Engineer: The target is a DUF6626 family protein from Alteromonadales: MQLQDVYAQLKSMNLCKSKYQFSSEFLGMSKGYYSSVVLTRNDKPSICVLSILEYTLKVLASANNGSKNMIAFGSQNKLLWLAEQVRFLIDENCRSRKRKVYSF

The starting nanobody, numbered sequentially along its chain, is: EVQLVESGGGLVQPGGSLRLSCTTSTSIDDFVLMGWYRQAPGKQRELVASIFKSGYAYYADSMKGRFTISRDNARNTVFLEMNNLTTEDTAVYYCNAITESGRGKPLHYWGQGTQVTVSS

Predicted starting complex, target first:
């Protein structure tokens, strides 16, 4: 799962309505970061950016804890699963960085 | 220590309005998410509304259109404006704030609650 898939999932759950919101609220960056840096320039987000995303998903999951009412947060299990997918992205970035150091 | 103090609860007639306030001992910018929960007698606590630092708000479906959450950074306060109240809105309303514990785990802070009673 790529970062773009995480954005699409959050949008389908009504937790995120725009790329500007995704950049600022979920990635902790300027409102144009996702569209210009990630989508247009195809730059990989830093581990710090991905860690903020992972944390924010856990916050939303914990806010929905124990509630059965129909809220925009979706299910706690789906939010925690998305956070695990972000953890996989972090791990891939770490492995990729190690290979670059060793491949010269 | 983080402290959350709710105010603005009370008795109101059906169709009436109330404004709840939650004042924090620290800056509300220290929290990723703040919100309101309620618990009616004999029921589980339920989420009512939440708000990000940016002011982006989320509402439980049953409250949408009747309730408005907002924040005032200068006063370190989050508000819940409740309109068109019914007896089903009778509950203790709790303020909640969520921050990181320093281990990547969400840490919740709760107020003591304020009673809202809708009765004719």
């Amino acid at each position: 799962m790529q970062l773009q898939d995480v954005y699409a999932q959050l949008k389908s759950m009504n937790l995120c309505k725009s790329k500007y919101q995704f950049s600022s609220e979920f990635l902790g960056m300027s409102k144009g970061y996702y569209s210009s840096v990630v989508l247009t320039r195809n730059d990989k987000p830093s581990i710090c950016v991905l860690s903020i995303l992972e944390y924010t998903l856990k916050v939303l999951a914990s806010a929905n804890n124990g509630s059965k009412n129909m809220i925009a947060f979706g299910s706690q299990n789906k939010l925690l699963w998305l956070a695990e997918q972000v953890r996989f992205l972090i791990d891939e970035n770490c492995r990729s960085r190690k290979r670059k150091v060793y491949s010269f | 220590e983080v402290q959350l103090v709710e105010s603005g609860g009370g008795l109101v007639q059906p169709g009436g309005s109330l404004r709840l306030s939650c004042t924090t001992s620290t800056s509300i910018d220290d929290f990723v998410l703040m919100g309101w929960y309620r618990q009616a007698p004999g029921k589980q606590r339920e989420l009512v509304a939440s708000i990000f630092k940016s002011g982006y708000a989320y509402y439980a479906d049953s409250m949408k259109g009747r309730f408005t959450i907002s924040r005032d950074n200068a006063r370190n306060t989050v508000f819940l404006e409740m309109n068109n109240l019914t007896t089903e809105d009778t509950a203790v309303y709790y303020c909640n704030a969520i921050t990181e514990s320093g281990r990547g785990k969400p840490l919740h802070y709760w107020g003591q609650g304020t009673q809202v009673t809708v009765s004719s």

Analyst: All structures and binding outcomes here are computed predictions, not measurements.

Engineer: The first round is S54→L in CDR2, where serine hydrogen-bonds to target E25. How does binding shift, if at all?

Analyst: Predicted binding shifts upward. Leucine lies against target S24 and E25, and the backbones of binder L54 and G55 both hydrogen-bond to E25. Broader packing and backbone bonds probably outweigh the lost hydroxyl. This becomes the reference, the best design so far, on which further swaps build.

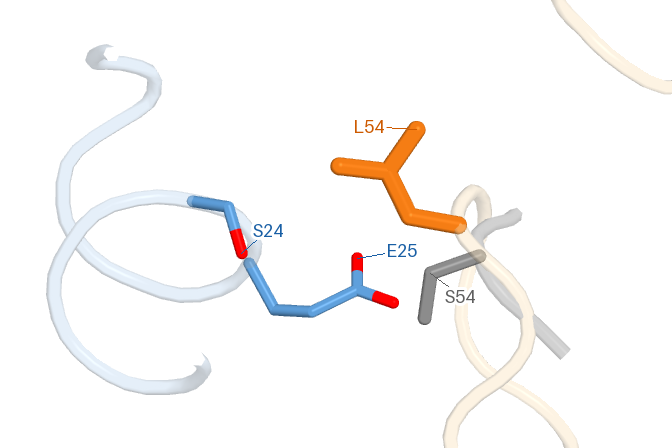
S54→L beside target S24 and E25, with the old side chain gray, the new one orange and target residues blue. Each close-up shows one of several predicted models, with close polar atoms joined by dashes; a bond that most other predictions lack is treated as absent in the text.

Engineer: Binder F52 touches target E25, F26, T56 and L60. Does F52→P leave binding better or worse?

Analyst: Far worse, by prediction, with no reliable bound arrangement. Proline removes a broad aromatic surface and constrains the backbone, and either could undermine CDR2.

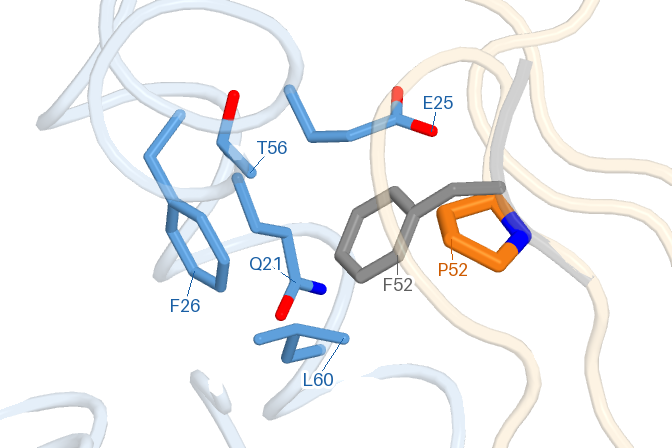
F52→P laid onto the earlier pose, with target Q21, E25, F26, T56 and L60.

Engineer: Binder L33 in CDR1 contacts target V59 and F73, while binder A57 makes a backbone hydrogen bond to target K17. Would L33→F/A57→V leave binding unaffected?

Analyst: No, modelled binding drops sharply. Phenylalanine adds target A63, but valine makes no lasting contact. Binder S50, F52 and I98 also lose touch with target F73, T56 and A63, respectively. The larger ring may displace its neighbors, though neither swap can be blamed alone.

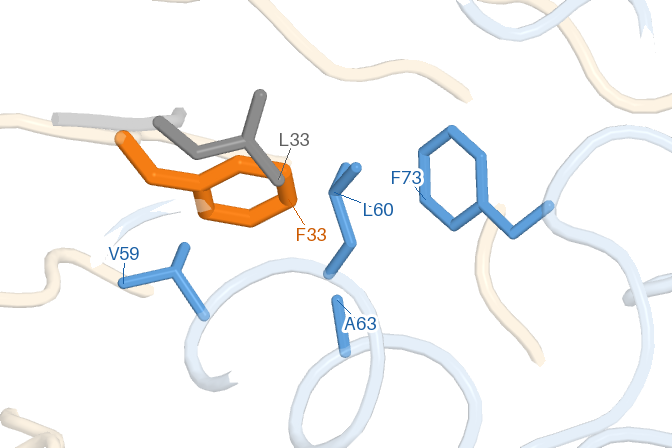
L33→F with target V59, L60, A63 and F73.

Engineer: In CDR2, S50 rests against target F73, and Y56 against target Q21 and E25. Is S50→R/Y56→L a poorer binder?

Analyst: Yes, it is predicted to be much poorer. Both positions keep their partners, while arginine hydrogen-bonds to target N64 and the leucine backbone to E25. However, the pose shifts, and binder Y58 loses its bond to target Q21 while picking up N14. Accommodating the long, charged arginine may cost more than the new bonds return.

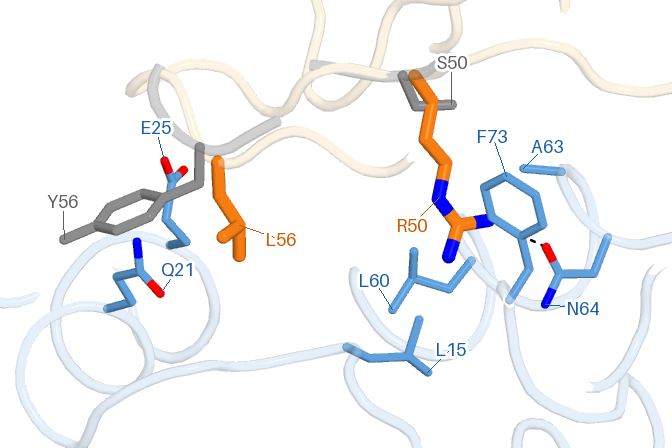
S50→R/Y56→L with target Q21, E25, N64 and F73.

Engineer: P106 in CDR3 sits against target K58, V59 and S62. Where does P106→L stand relative to the reference?

Analyst: Far behind in predicted binding. Leucine touches target Y55 and V59, and binder T99 and E100 lose their backbone bonds to Y55. Proline's rigidity probably helps shape the loop against this helix.

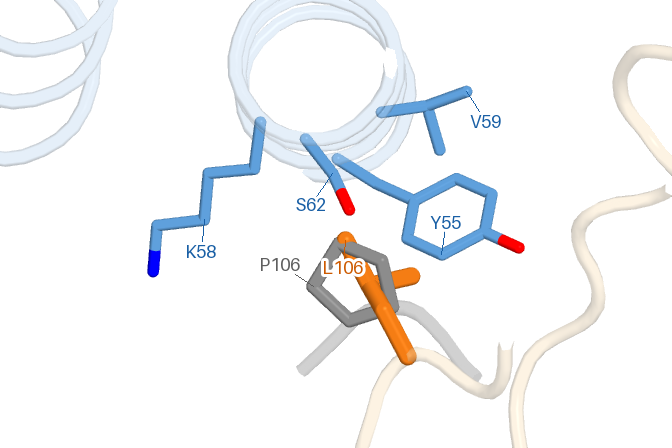
P106→L with target Y55, K58, V59 and S62.

Engineer: How does binding shift with L33→Q, replacing the leucine against target V59 and F73?

Analyst: Steeply downward in the prediction, and no dependable pose emerges. A polar amide is probably poorly compensated beside those nonpolar side chains.

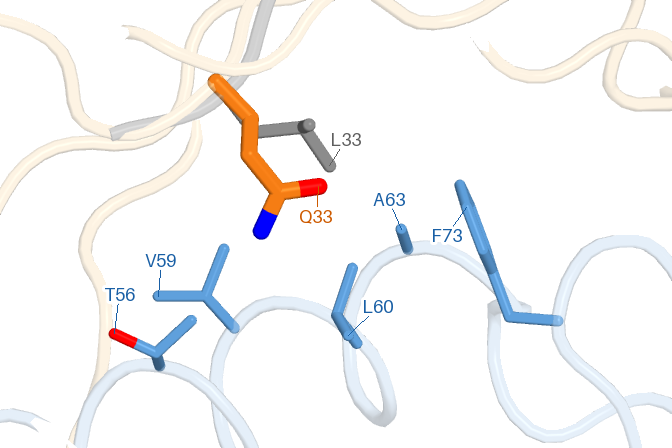
L33→Q overlaid on the earlier pose, with target V59, L60, A63 and F73.

Engineer: I98 in CDR3 meets target V59 and A63. Is binding better or worse with I98→Y?

Analyst: It is expected to be far worse. The binder's placement becomes uncertain, but tyrosine may simply be too large for this small hydrophobic patch.

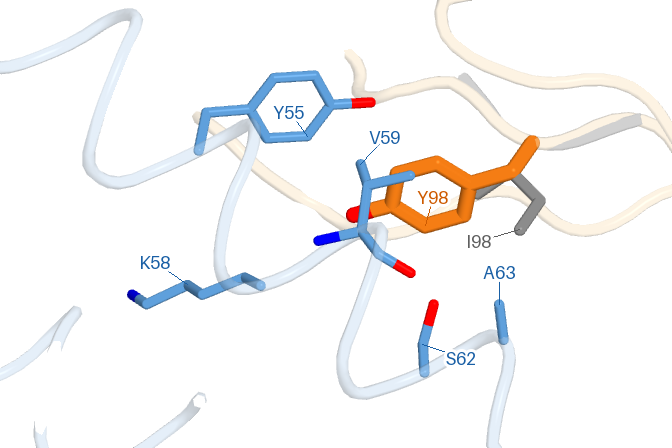
I98→Y overlaid on the earlier pose, with target V59, S62 and A63.

Engineer: Binder Y56 touches target Q21 and E25. Binder Y58 touches target L15 and F73, and hydrogen-bonds to Q21 and the L15 backbone. Would Y56→L/Y58→N leave binding unchanged?

Analyst: No, predicted binding rises, and both swaps join the reference. Leucine nestles among target K17, Q21, E25 and F26, with a backbone bond to E25. Asparagine still touches L15 and F73 but loses both hydrogen bonds. Smaller side chains may let CDR2 settle closer, though neither earns separate credit. This also suggests, without proving it, that arginine was the problem in S50→R/Y56→L.

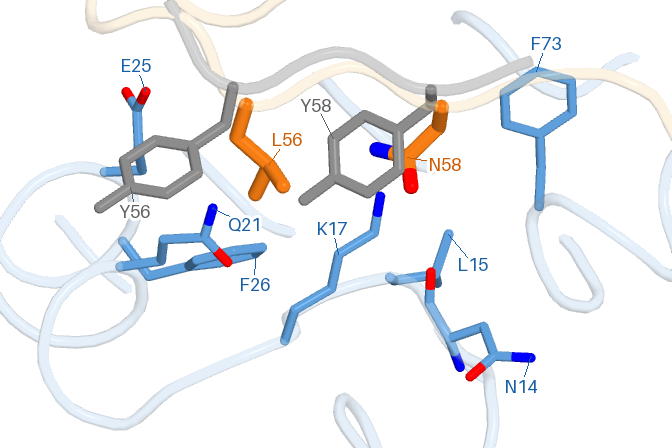
Y56→L/Y58→N with target L15, K17, Q21, E25, F26 and F73.

Engineer: Back to the isoleucine against target V59 and A63: is I98→L a poorer binder?

Analyst: Yes, far poorer by prediction, without a trustworthy pose. Leucine matches isoleucine in size, so bulk cannot explain both swaps here. Isoleucine's branching near the backbone may be what fits.

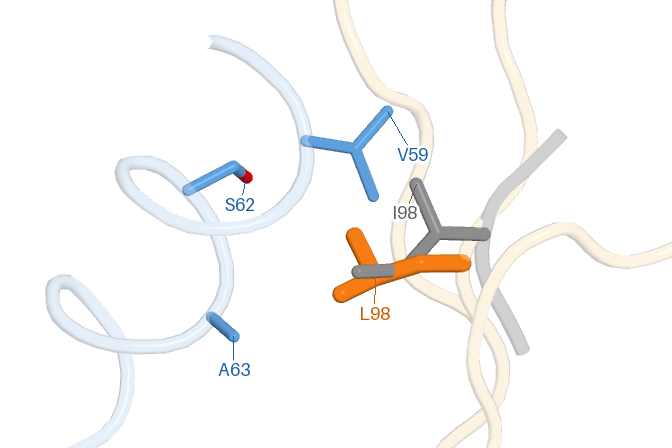
I98→L with target V59, S62 and A63.

Engineer: E100 in CDR3 leans on target Y55 and bonds to it through the backbone. Where does E100→W stand?

Analyst: About level with the reference in computed binding, so it is not kept. Tryptophan contacts target Y55 and K58, but the backbone bonds from binder positions 99 and 100 disappear. The gains and losses may cancel.

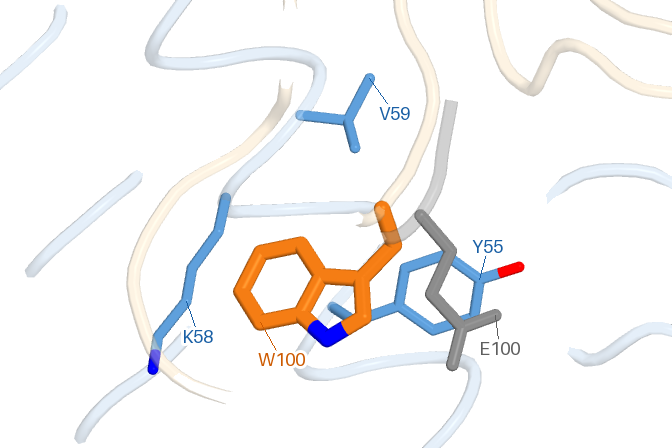
E100→W with target Y55, K58 and V59.

Engineer: Binder F52 contacts target E25, F26, T56 and L60, while binder L54 covers target S24 and E25 and bonds to the latter. How does F52→V/L54→F shift binding?

Analyst: Predicted binding falls a long way, and the complex has no convincing arrangement. Losing the ring at 52 is a plausible cause, given F52→P, but the swap at 54 could contribute.

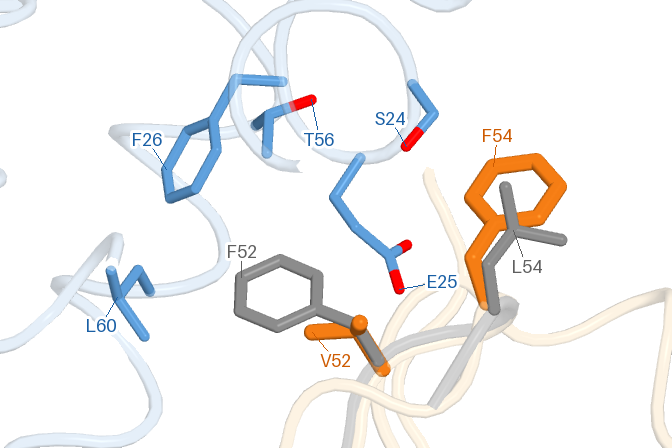
F52→V/L54→F laid onto the earlier pose, with target S24, E25, F26, T56 and L60.

Engineer: V32 in CDR1 touches target V59. Tell me whether V32→K leaves the nanobody binding the target better or worse than the reference.

Analyst: Better, as modelled, and it enters the reference. Lysine lies along target T56 and V59 and hydrogen-bonds to T56 and the E25 backbone. Binder G102 also gains a backbone bond to target Y55. Lysine's long carbon chain seems to preserve packing while its amine reaches polar partners.

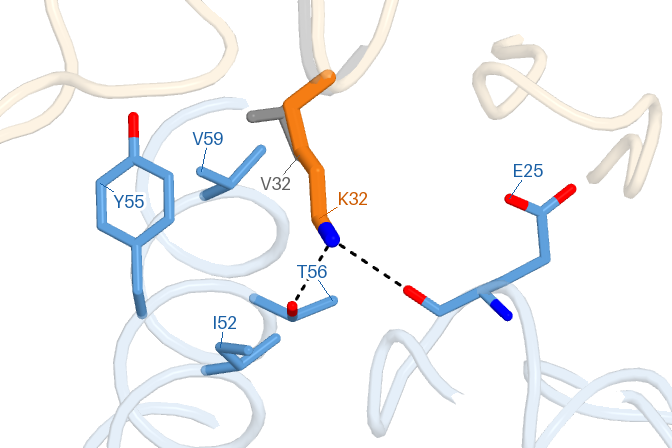
V32→K with target E25, Y55, T56 and V59.

Engineer: Binder L33 now contacts just target V59. Is it true that L33→I leaves binding unaffected?

Analyst: No, it is predicted to drop. Isoleucine keeps V59 and adds target L60. Binder K32 and E100 gain contact with target Y55, whose backbone partner switches from binder G102 to E100. These contacts do not explain the decline.

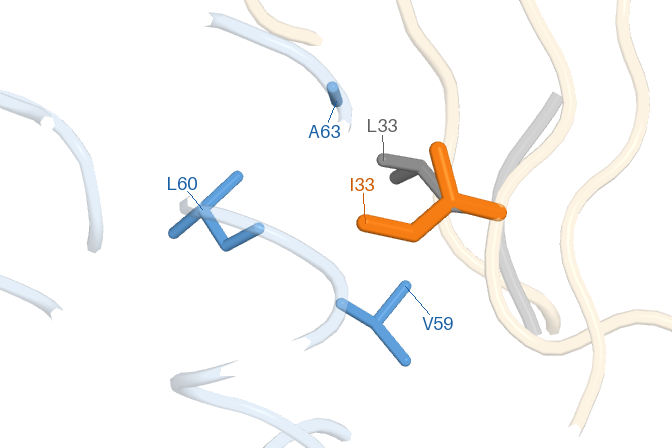
L33→I with target V59, L60 and A63.

Engineer: Y59 in CDR2 only grazes target A72 and F73. Is Y59→D a poorer binder?

Analyst: No, it is predicted to be roughly equivalent, and the reference stays. Aspartate just brushes F73, and binder S101 replaces G102 in bonding to target Y55. The position is probably too peripheral to matter much.

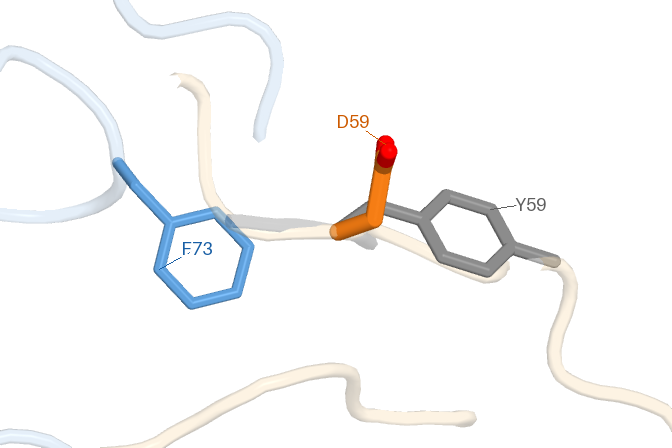
Y59→D with target F73.

Engineer: Binder L56 lies against target K17, Q21 and E25, with a backbone bond to E25. Where does L56→I stand?

Analyst: Behind the reference in predicted binding. Isoleucine still touches Q21 and E25 but loses K17 and the backbone bond. Binder N58 also lets go of target L15, and binder G102 of target Y55. Branching nearer the backbone may keep CDR2 from seating as closely.

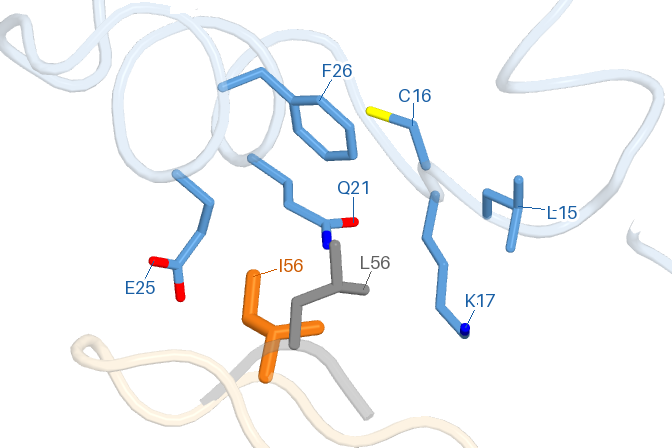
L56→I with target L15, K17, Q21 and E25.

Engineer: F52→Y adds a hydroxyl to the ring against target E25, F26, T56 and L60. Does binding shift?

Analyst: It shifts strongly downward in the prediction. Tyrosine retains those partners except T56, and the backbone bond to target Y55 passes from binder G102 to E100. The site may have neither room nor a good partner for the hydroxyl.

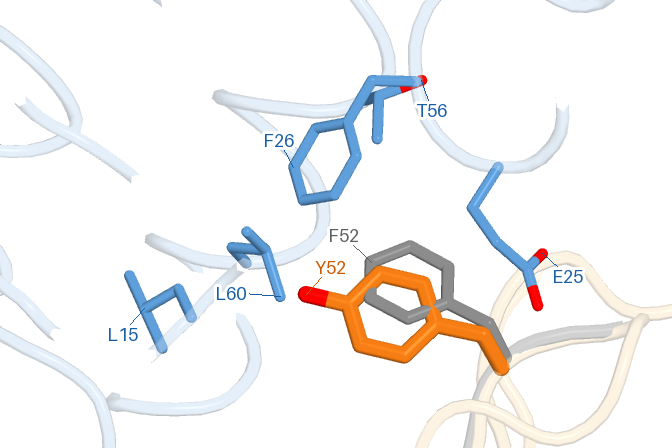
F52→Y with target E25, F26, T56 and L60.

Engineer: Which design is best overall?

Analyst: The one carrying V32→K/S54→L/Y56→L/Y58→N, which has a confidently modelled interface and is predicted to bind far better than the start: EVQLVESGGGLVQPGGSLRLSCTTSTSIDDFKLMGWYRQAPGKQRELVASIFKLGLANYADSMKGRFTISRDNARNTVFLEMNNLTTEDTAVYYCNAITESGRGKPLHYWGQGTQVTVSS

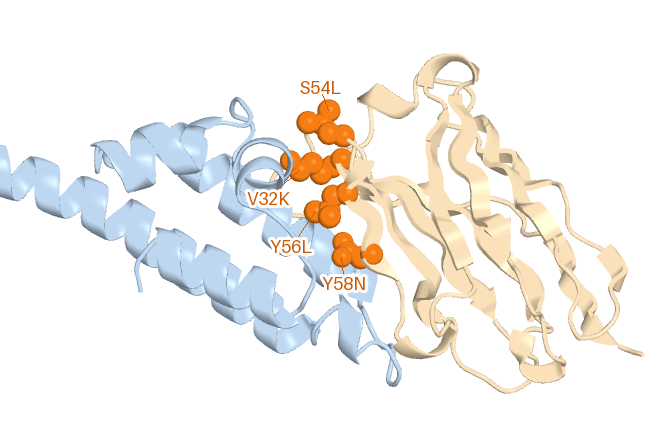
The whole final complex, with the target pale blue, the binder pale orange and side chains that differ from the start as orange spheres.

Engineer: What does this target want from a binder?

Analyst: The predictions favor precisely shaped nonpolar side chains along the target helix bearing T56, V59, L60 and A63: binder L33, F52, I98 and P106. Around them, binder Y37 hydrogen-bonds to the target A63 backbone, binder H108 to target S62, and the CDR3 backbone to target Y55.

Near target E25, they favor a long side chain with a hydrogen-bonding tip at binder position 32, leucine at 54, and leucine at 56 paired with asparagine at 58, with the CDR2 backbone bonding to E25. Binder positions 59 and 100 each tolerate the one swap tried.

They disfavor added polarity at binder positions 33 and 52, removing the ring at 52, extra bulk at 98 and leucine for proline at 106, and they cast doubt on arginine at 50. Even exchanging leucine and isoleucine lowers predicted binding at 33, 56 and 98, so hydrophobic character alone appears insufficient without a matching shape.